# Substitutions in a minibinder against a BRCT domain-containing protein

The binder covered a polar surface of a bacterial BRCT domain-containing protein, formed by several loops, the end of a strand and parts of two helices, and rich in lysine and arginine. The 82-residue minibinder met this surface with its first and third helices.

Target sequence: MLSLGFNLERTALESDLKISQGFFYGKRMVFTGKMNHGTRQEMQALARKYGAVVQSSISGNTQYLVCGEKAGQSKIAKAKKSGARVIMENEYFDMLKGPEKKALV

Starting binder sequence: SLEELREIAKEEYFKKYDRFENLVDRMAYAKSKAEFERLAREAVAVANEMYALIEKYDLSELLDQFEYLRDEMLRVYRRRNQ

Predicted complex (target, then binder):
């Protein structure tokens, strides 16, 4: 069973809430290799939940290549040639959460 | 030389790697059963070519990567057939 929830709920809630303003909102990105935090498909779905534009191949408008373990050398080289930033999975999660902020009590 | 042939085979393997990941992504979001099955057959063909390269040129260092990719495709296939 596939959920329609994020896109529909996001549309319904955006007028009242400021959500999905994370670093990757609107960013074009590709995921490659073995992910440690879930399947590559789960990682792609999470990125879409936060408003990223997930692509299946590197193109001239790709901004980020997220690499897990065992990523393909050809895709990394293509990303660098096209100007995409190559980031590792842990760096992706750090950027997804935004800058660390200290709570004021 | 033999080492040159192995390096050429690795380059070919990684081109197929990129194609394979693209096919798996397209399988996951295919809009029809016919398109899904076509992509799956093509993905299997590419996987067989990748394995043949590993076997023919003794690229055993790529075997764990290949097995992960094959298993990823199989997980996507099974999920869409439920």
């Amino acid at each position: 069973m596939l959920s329609l929830g994020f896109n529909l709920e996001r549309t319904a809630l955006e007028s009242d809430l400021k959500i999905s303003q994370g670093f990757f909102y609107g960013k074009r990105m590709v995921f490659t290799g073995k992910m440690n935090h879930g399947t590559r498909q789960e990682m792609q779905a999470l990125a879409r939940k936060y408003g990223a534009v997930v692509q299946s191949s590197i193109s001239g408008n790709t901004q980020y290549l997220v690499c897990g373990e065992k990523a393909g050398q050809s895709k990394i080289a293509k990303a660098k040639k096209s100007g995409a930033r190559v980031i590792m999975e842990n760096e992706y999660f750090d950027m997804l959460k935004g800058p660390e902020k200290k709570a004021l009590v | 030389s033999l080492e040159e042939l192995r390096e050429i085979a690795k380059e070919e393997y990684f081109k197929k790697y990129d194609r394979f990941e693209n096919l798996v992504d397209r399988m996951a979001y295919a809009k029809s059963k016919a398109e899904f099955e076509r992509l799956a057959r093509e993905a299997v063909a590419v996987a067989n070519e990748m394995y043949a390269l590993i076997e023919k040129y003794d690229l055993s260092e790529l075997l764990d990567q290949f097995e992960y990719l094959r298993d990823e495709m199989l997980r996507v296939y099974r999920r869409r057939n439920q």

All structures and binding outcomes described here were computed rather than measured. Each trial modified the running best and was compared with it, and substitutions were carried forward only where stated. Substitutions always refer to the binder.

## Trial 1: E21K

E21K gave a far worse predicted binder. In helix 1, E21 had formed salt bridges with target R40 and K75 and hydrogen bonds with T32 and the G33 backbone. The variant could not be placed reliably on the target, probably because lysine put a positive charge between two others.

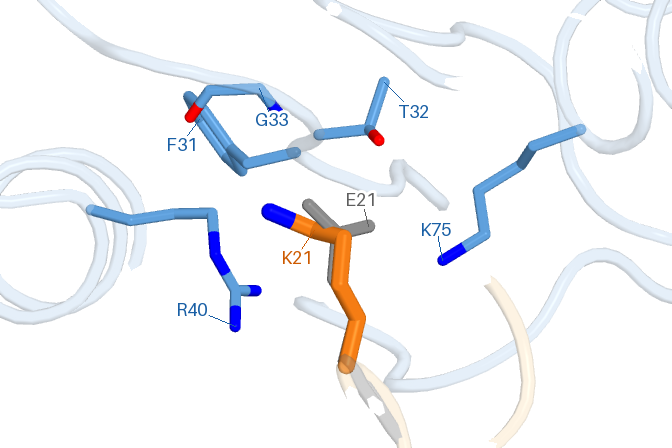
E21K overlaid on the earlier pose near target T32, G33, R40 and K75, with the old side chain gray, the new one orange and target residues blue. The close-ups each come from a single predicted structure, whose polar contacts are dashed; only those that persist from model to model count as bonds in the text.

## Trial 2: F20L

With F20L, predicted affinity rose, and the variant became the running best. Neither side chain at this helix 1 position made steady contact with the target. Elsewhere, binder Y68 gained a hydrogen bond to the target G33 backbone, while binder F14 lost its contact with target G72 and Y17 its hydrogen bond there. The benefit was presumably indirect, perhaps a small adjustment in how the helices sat.

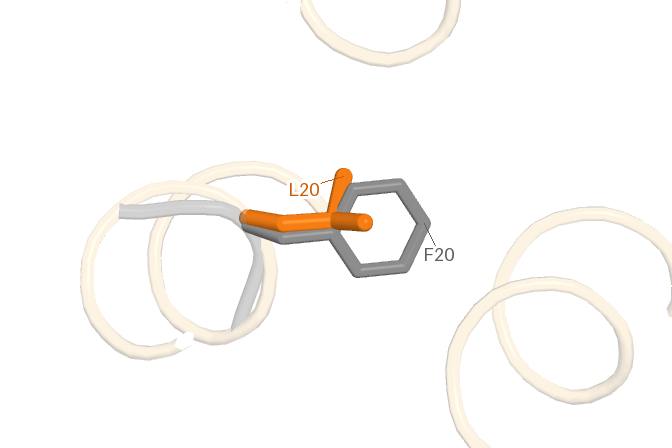
F20L, with no target residue close enough to be drawn.

## Trial 3: N22S

Against the running best, the computed outcome of N22S was strongly negative. N22 in helix 1 had hydrogen-bonded to target S57, and with serine the binding mode became uncertain. Serine is also polar, but may have been too short to bridge the gap.

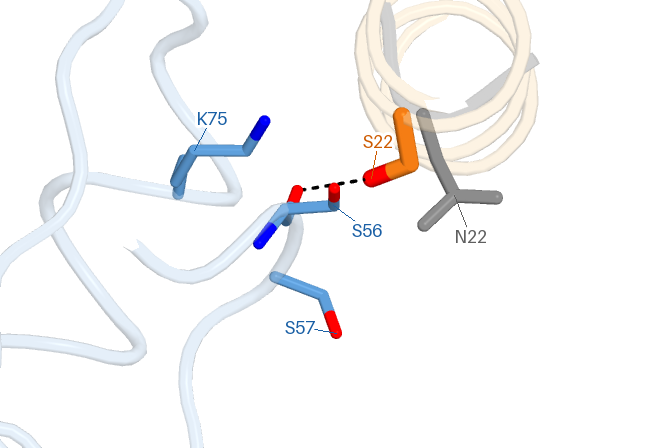
N22S near target S56, S57 and K75.

## Trial 4: D18E

With D18E, the binder was expected to bind much less avidly. D18 in helix 1 had hydrogen-bonded to target S74 and the K75 backbone and formed a salt bridge with K78. Glutamate kept the charge, yet no dependable complex emerged, suggesting that one extra methylene pushed the carboxylate out of a closely fitted site.

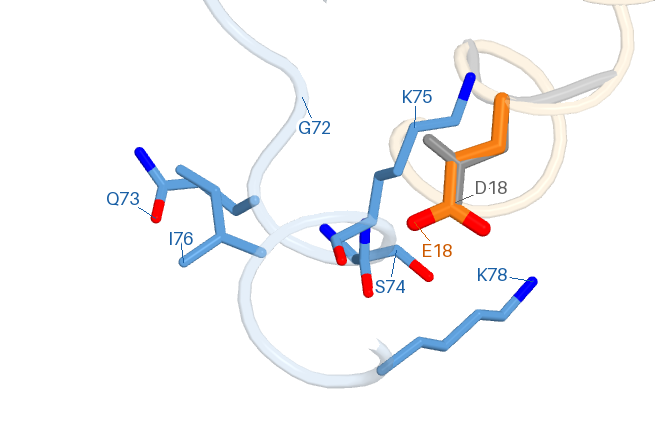
D18E overlaid on the earlier pose near target S74, K75 and K78.

## Trial 5: E72R

E72R was predicted to hold the target far more weakly. From helix 3, E72 had formed a salt bridge with target R40 and a hydrogen bond with Q41. Arginine left the binder's position unresolved, plausibly because it removed a partner of R40 and substituted a like charge.

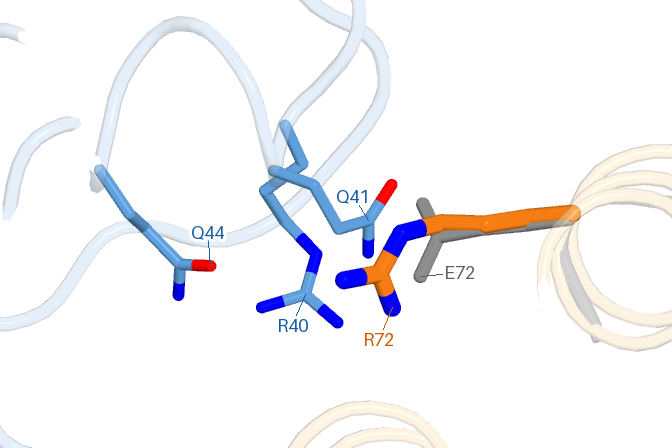
E72R overlaid on the earlier pose near target R40, Q41 and Q44.

## Trial 6: F14P

Modelled binding with F14P was much looser than in the running best. F14 had rested against target Q73, and the variant had no well-defined placement. Besides removing the ring, proline lacks a backbone amide hydrogen and may have distorted helix 1.

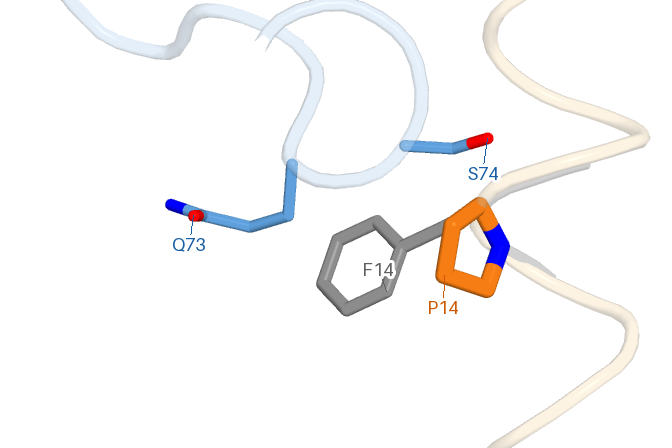
F14P overlaid on the earlier pose near target Q73 and S74.

## Trial 7: V76R

V76R produced a much poorer predicted binder. V76 in helix 3 had lain against target Q41, whereas the arginine variant yielded no reliable arrangement. A long cationic side chain may have crowded this site or been repelled by nearby target R40.

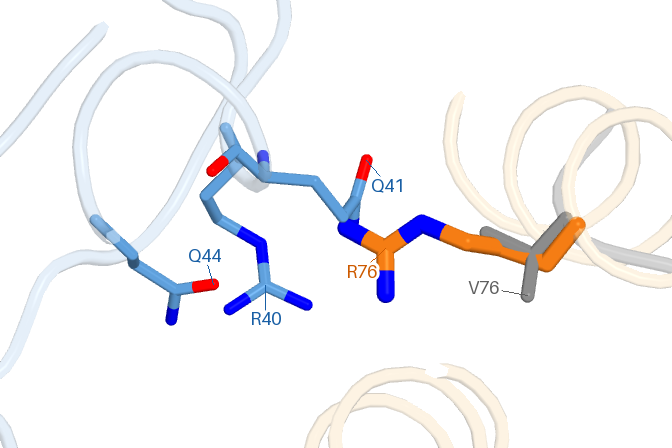
V76R overlaid on the earlier pose near target R40, Q41 and Q44.

## Trial 8: E72W

With E72W, computed affinity fell sharply. Tryptophan could not reproduce the salt bridge from E72 to target R40, and the complex was poorly defined. Both a cationic and a neutral replacement had now fared badly, pointing to a need for the carboxylate, although both were also bulkier.

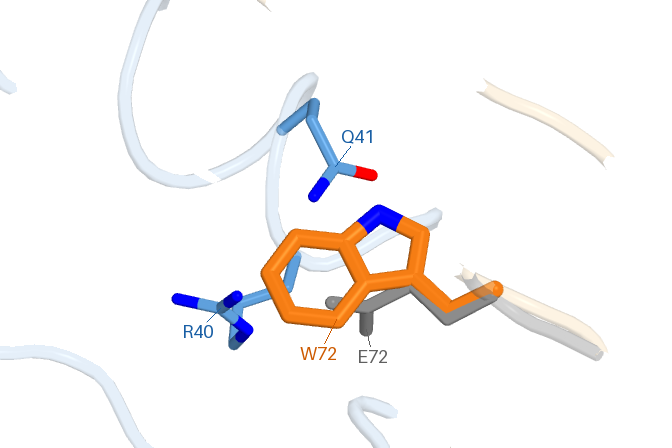
E72W overlaid on the earlier pose near target R40 and Q41.

## Trial 9: Y17H + D64N

The computed effect of Y17H + D64N was strongly unfavorable. Y17 in helix 1 had hydrogen-bonded to the target K70 backbone and touched G72, while D64 in helix 3 had only grazed K70. No trustworthy placement remained. The smaller ring, the loss of negative charge near K70, or both could have been responsible.

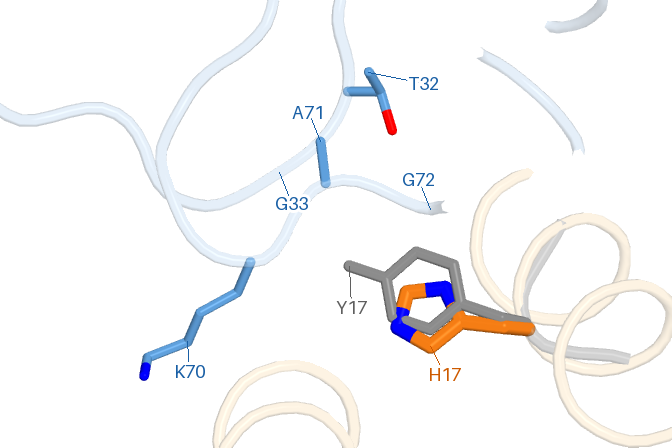
Y17H overlaid on the earlier pose near target K70, A71 and G72.

## Trial 10: Y68H

With Y68H, the binder was predicted to engage the target much less avidly. Y68 in helix 3 had covered target G33, K34 and K70 and hydrogen-bonded to the G33 backbone. Histidine left the binding mode uncertain, possibly because its smaller, more polar ring could not span these two loops.

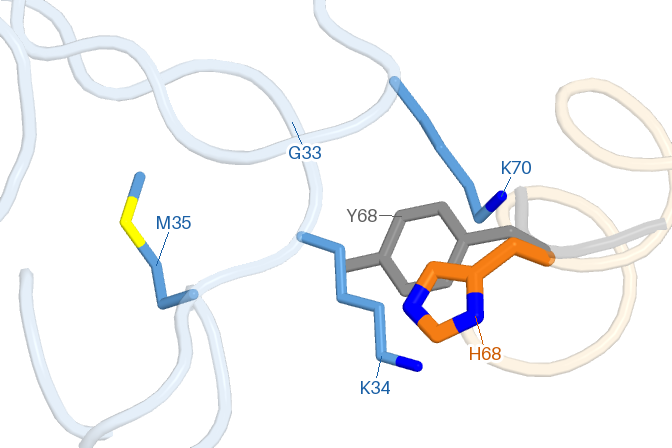
Y68H overlaid on the earlier pose near target G33, K34 and K70.

## Trial 11: Y29L

Y29L was predicted to hold the target far more tightly and joined F20L in the running best. Y29 in helix 1 had leaned on target R48 and hydrogen-bonded to it, whereas leucine made only marginal contact. The contacts did not explain the gain, though leucine's smaller size or greater helix propensity may have helped.

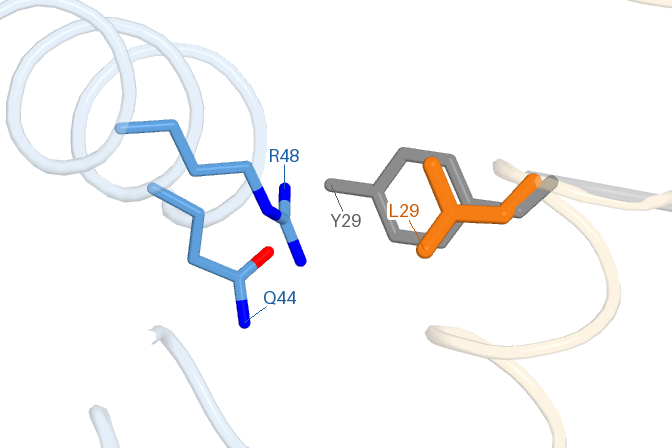
Y29L near target Q44 and R48.

## Trial 12: D25S + L29Y

D25S + L29Y was modelled as much looser than the running best. D25 in helix 1 had formed a salt bridge with target R40 and hydrogen bonds with Q44 and S56, while L29 had just reached R48. The variant could not be positioned with confidence. Restoring Y29 undid the preceding gain, but earlier designs with Y29 had formed a defined complex, which implicated the lost aspartate as well.

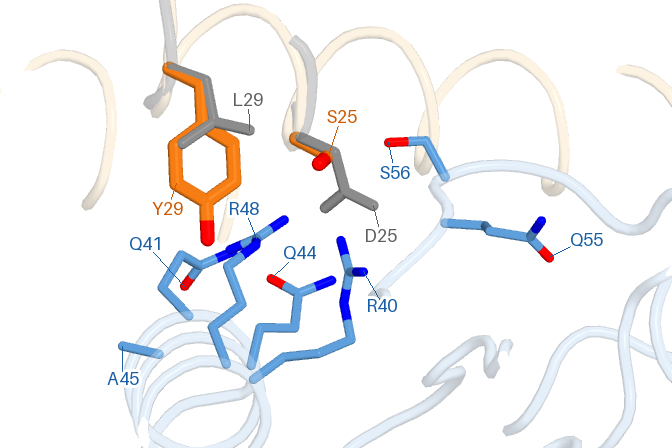
D25S + L29Y overlaid on the earlier pose near target R40, Q44, R48 and S56.

## Trial 13: D25T

D25T alone gave a far weaker predicted binder, again without a settled position on the target. Threonine offers a hydroxyl but no charge, so the result suggested that the D25 carboxylate was needed to pair with target R40 while also reaching Q44 and S56.

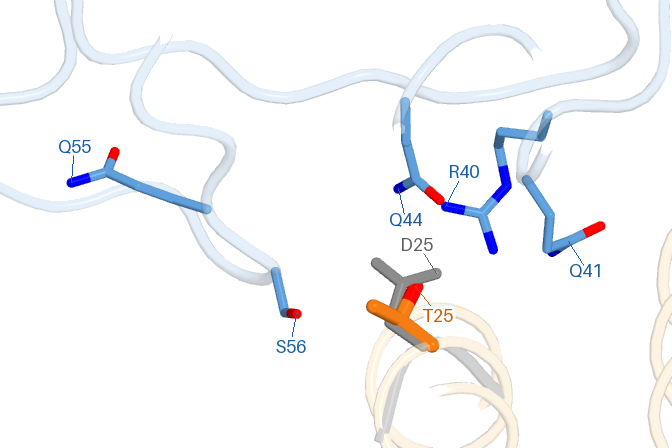
D25T overlaid on the earlier pose near target R40, Q44 and S56.

## Trial 14: F14H

With F14H, predicted affinity stayed about where it was, and F14 was retained. Histidine preserved the contact with target Q73 and added a hydrogen bond to it, without evident benefit. The position thus accepted either ring, consistent with proline having disturbed the helix or removed a useful contact.

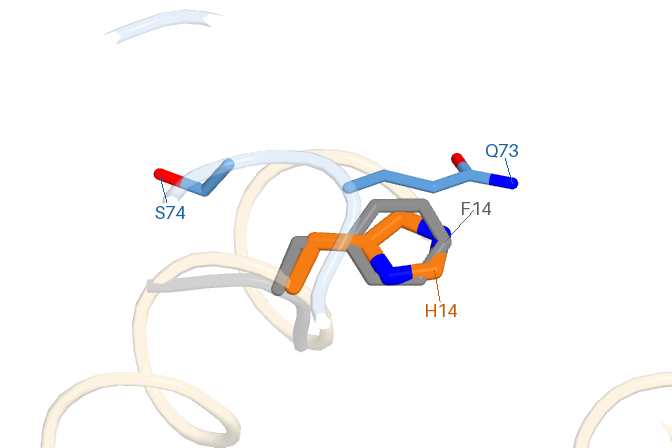
F14H near target Q73 and S74.

## Trial 15: R75K

Relative to the running best, R75K was computed to be negative for binding. R75 in helix 3 had touched target T39 and hydrogen-bonded to Q41, whereas lysine made no lasting contact. Because the charge was unchanged, arginine's reach and broad guanidinium group probably accounted for the difference.

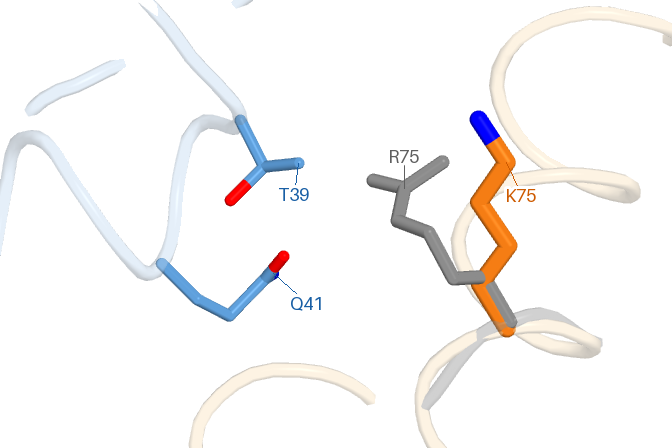
R75K near target T39 and Q41.

## Trial 16: Y17F + Y68W

With Y17F + Y68W, the binder was expected to bind more avidly, and both substitutions entered the running best. F17 kept the contact with target G72 but lost that with A71 and the hydrogen bond to the K70 backbone. W68 still covered target G33, K34 and K70, without the hydrogen bond to G33.

Neither tyrosine hydroxyl was therefore indispensable in this combination. Large, less polar rings may have suited the glycine backbones and lysine methylenes here, but the gain could not be assigned to either substitution alone.

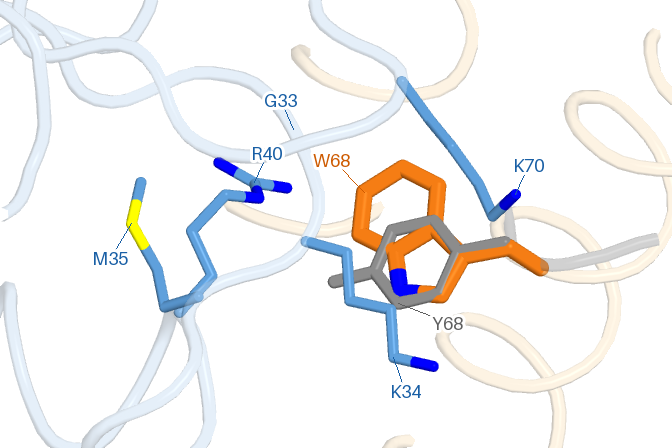
Y68W near target G33, K34 and K70.

## Trial 17: F66Y

F66Y was predicted to hold the target about equally tightly and was not kept. Neither residue at this helix 3 position touched the target consistently, so the added hydroxyl apparently had little to contribute. Binder L29 lost its contact with target R48 at no clear cost.

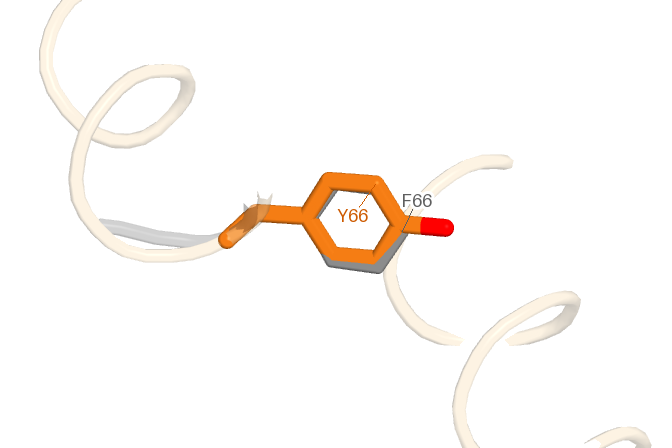
F66Y, with no target residue near enough to be shown.

## Trial 18: E21P

Predicted binding with E21P was far looser than in the running best, and no credible complex was obtained. Like lysine, proline removed the carboxylate that had linked target T32, G33, R40 and K75. It may also have bent helix 1 in the middle of the interface.

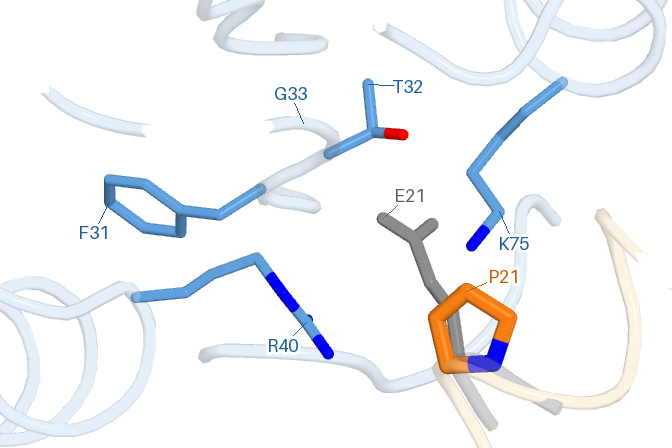
E21P overlaid on the earlier pose near target T32, G33, R40 and K75.

## What the target wants from a binder

The best design overall carried Y17F + F20L + Y29L + Y68W. Its predicted binding was far better than that of the starting design, and its interface was modelled with confidence.

Final binder sequence: SLEELREIAKEEYFKKFDRLENLVDRMALAKSKAEFERLAREAVAVANEMYALIEKYDLSELLDQFEWLRDEMLRVYRRRNQ

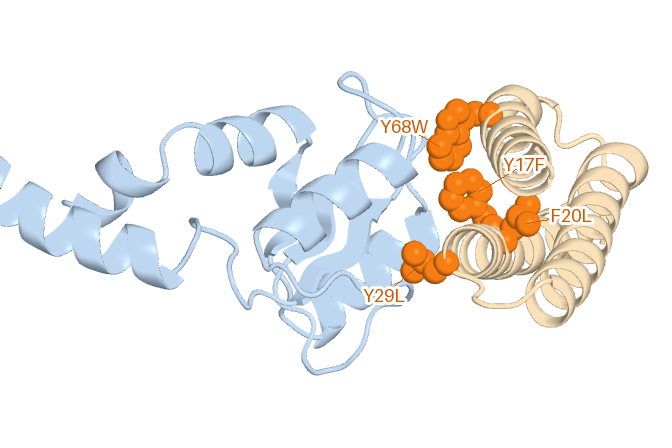
The final complex, with the target pale blue, the binder pale orange and side chains that differ from the start as orange spheres.

The predictions favored an acidic center on the binder: E21, D25 and E72 around target R40, with E21 also pairing with K75, and a short aspartate at position 18 beside target S74, K75 and K78. They also favored polar side chains long enough to reach their partners, namely binder N22 for target S57 and binder R75 for target T39 and Q41.

Around these, the preferred binder residues were large aromatics at positions 17 and 68 (phenylalanine and tryptophan, tested together), phenylalanine or histidine at 14, valine rather than arginine at 76, and leucine at 20 and 29. Additional hydrogen bonds were not in themselves a guide to better predicted binding.

The predictions argued against removing or reversing the central negative charges, placing proline in the binding stretch of helix 1, or shrinking the ring at position 68. Even the conservative D18E, N22S and R75K were disfavored, suggesting that this surface requires the right side-chain length and shape as well as the right charge.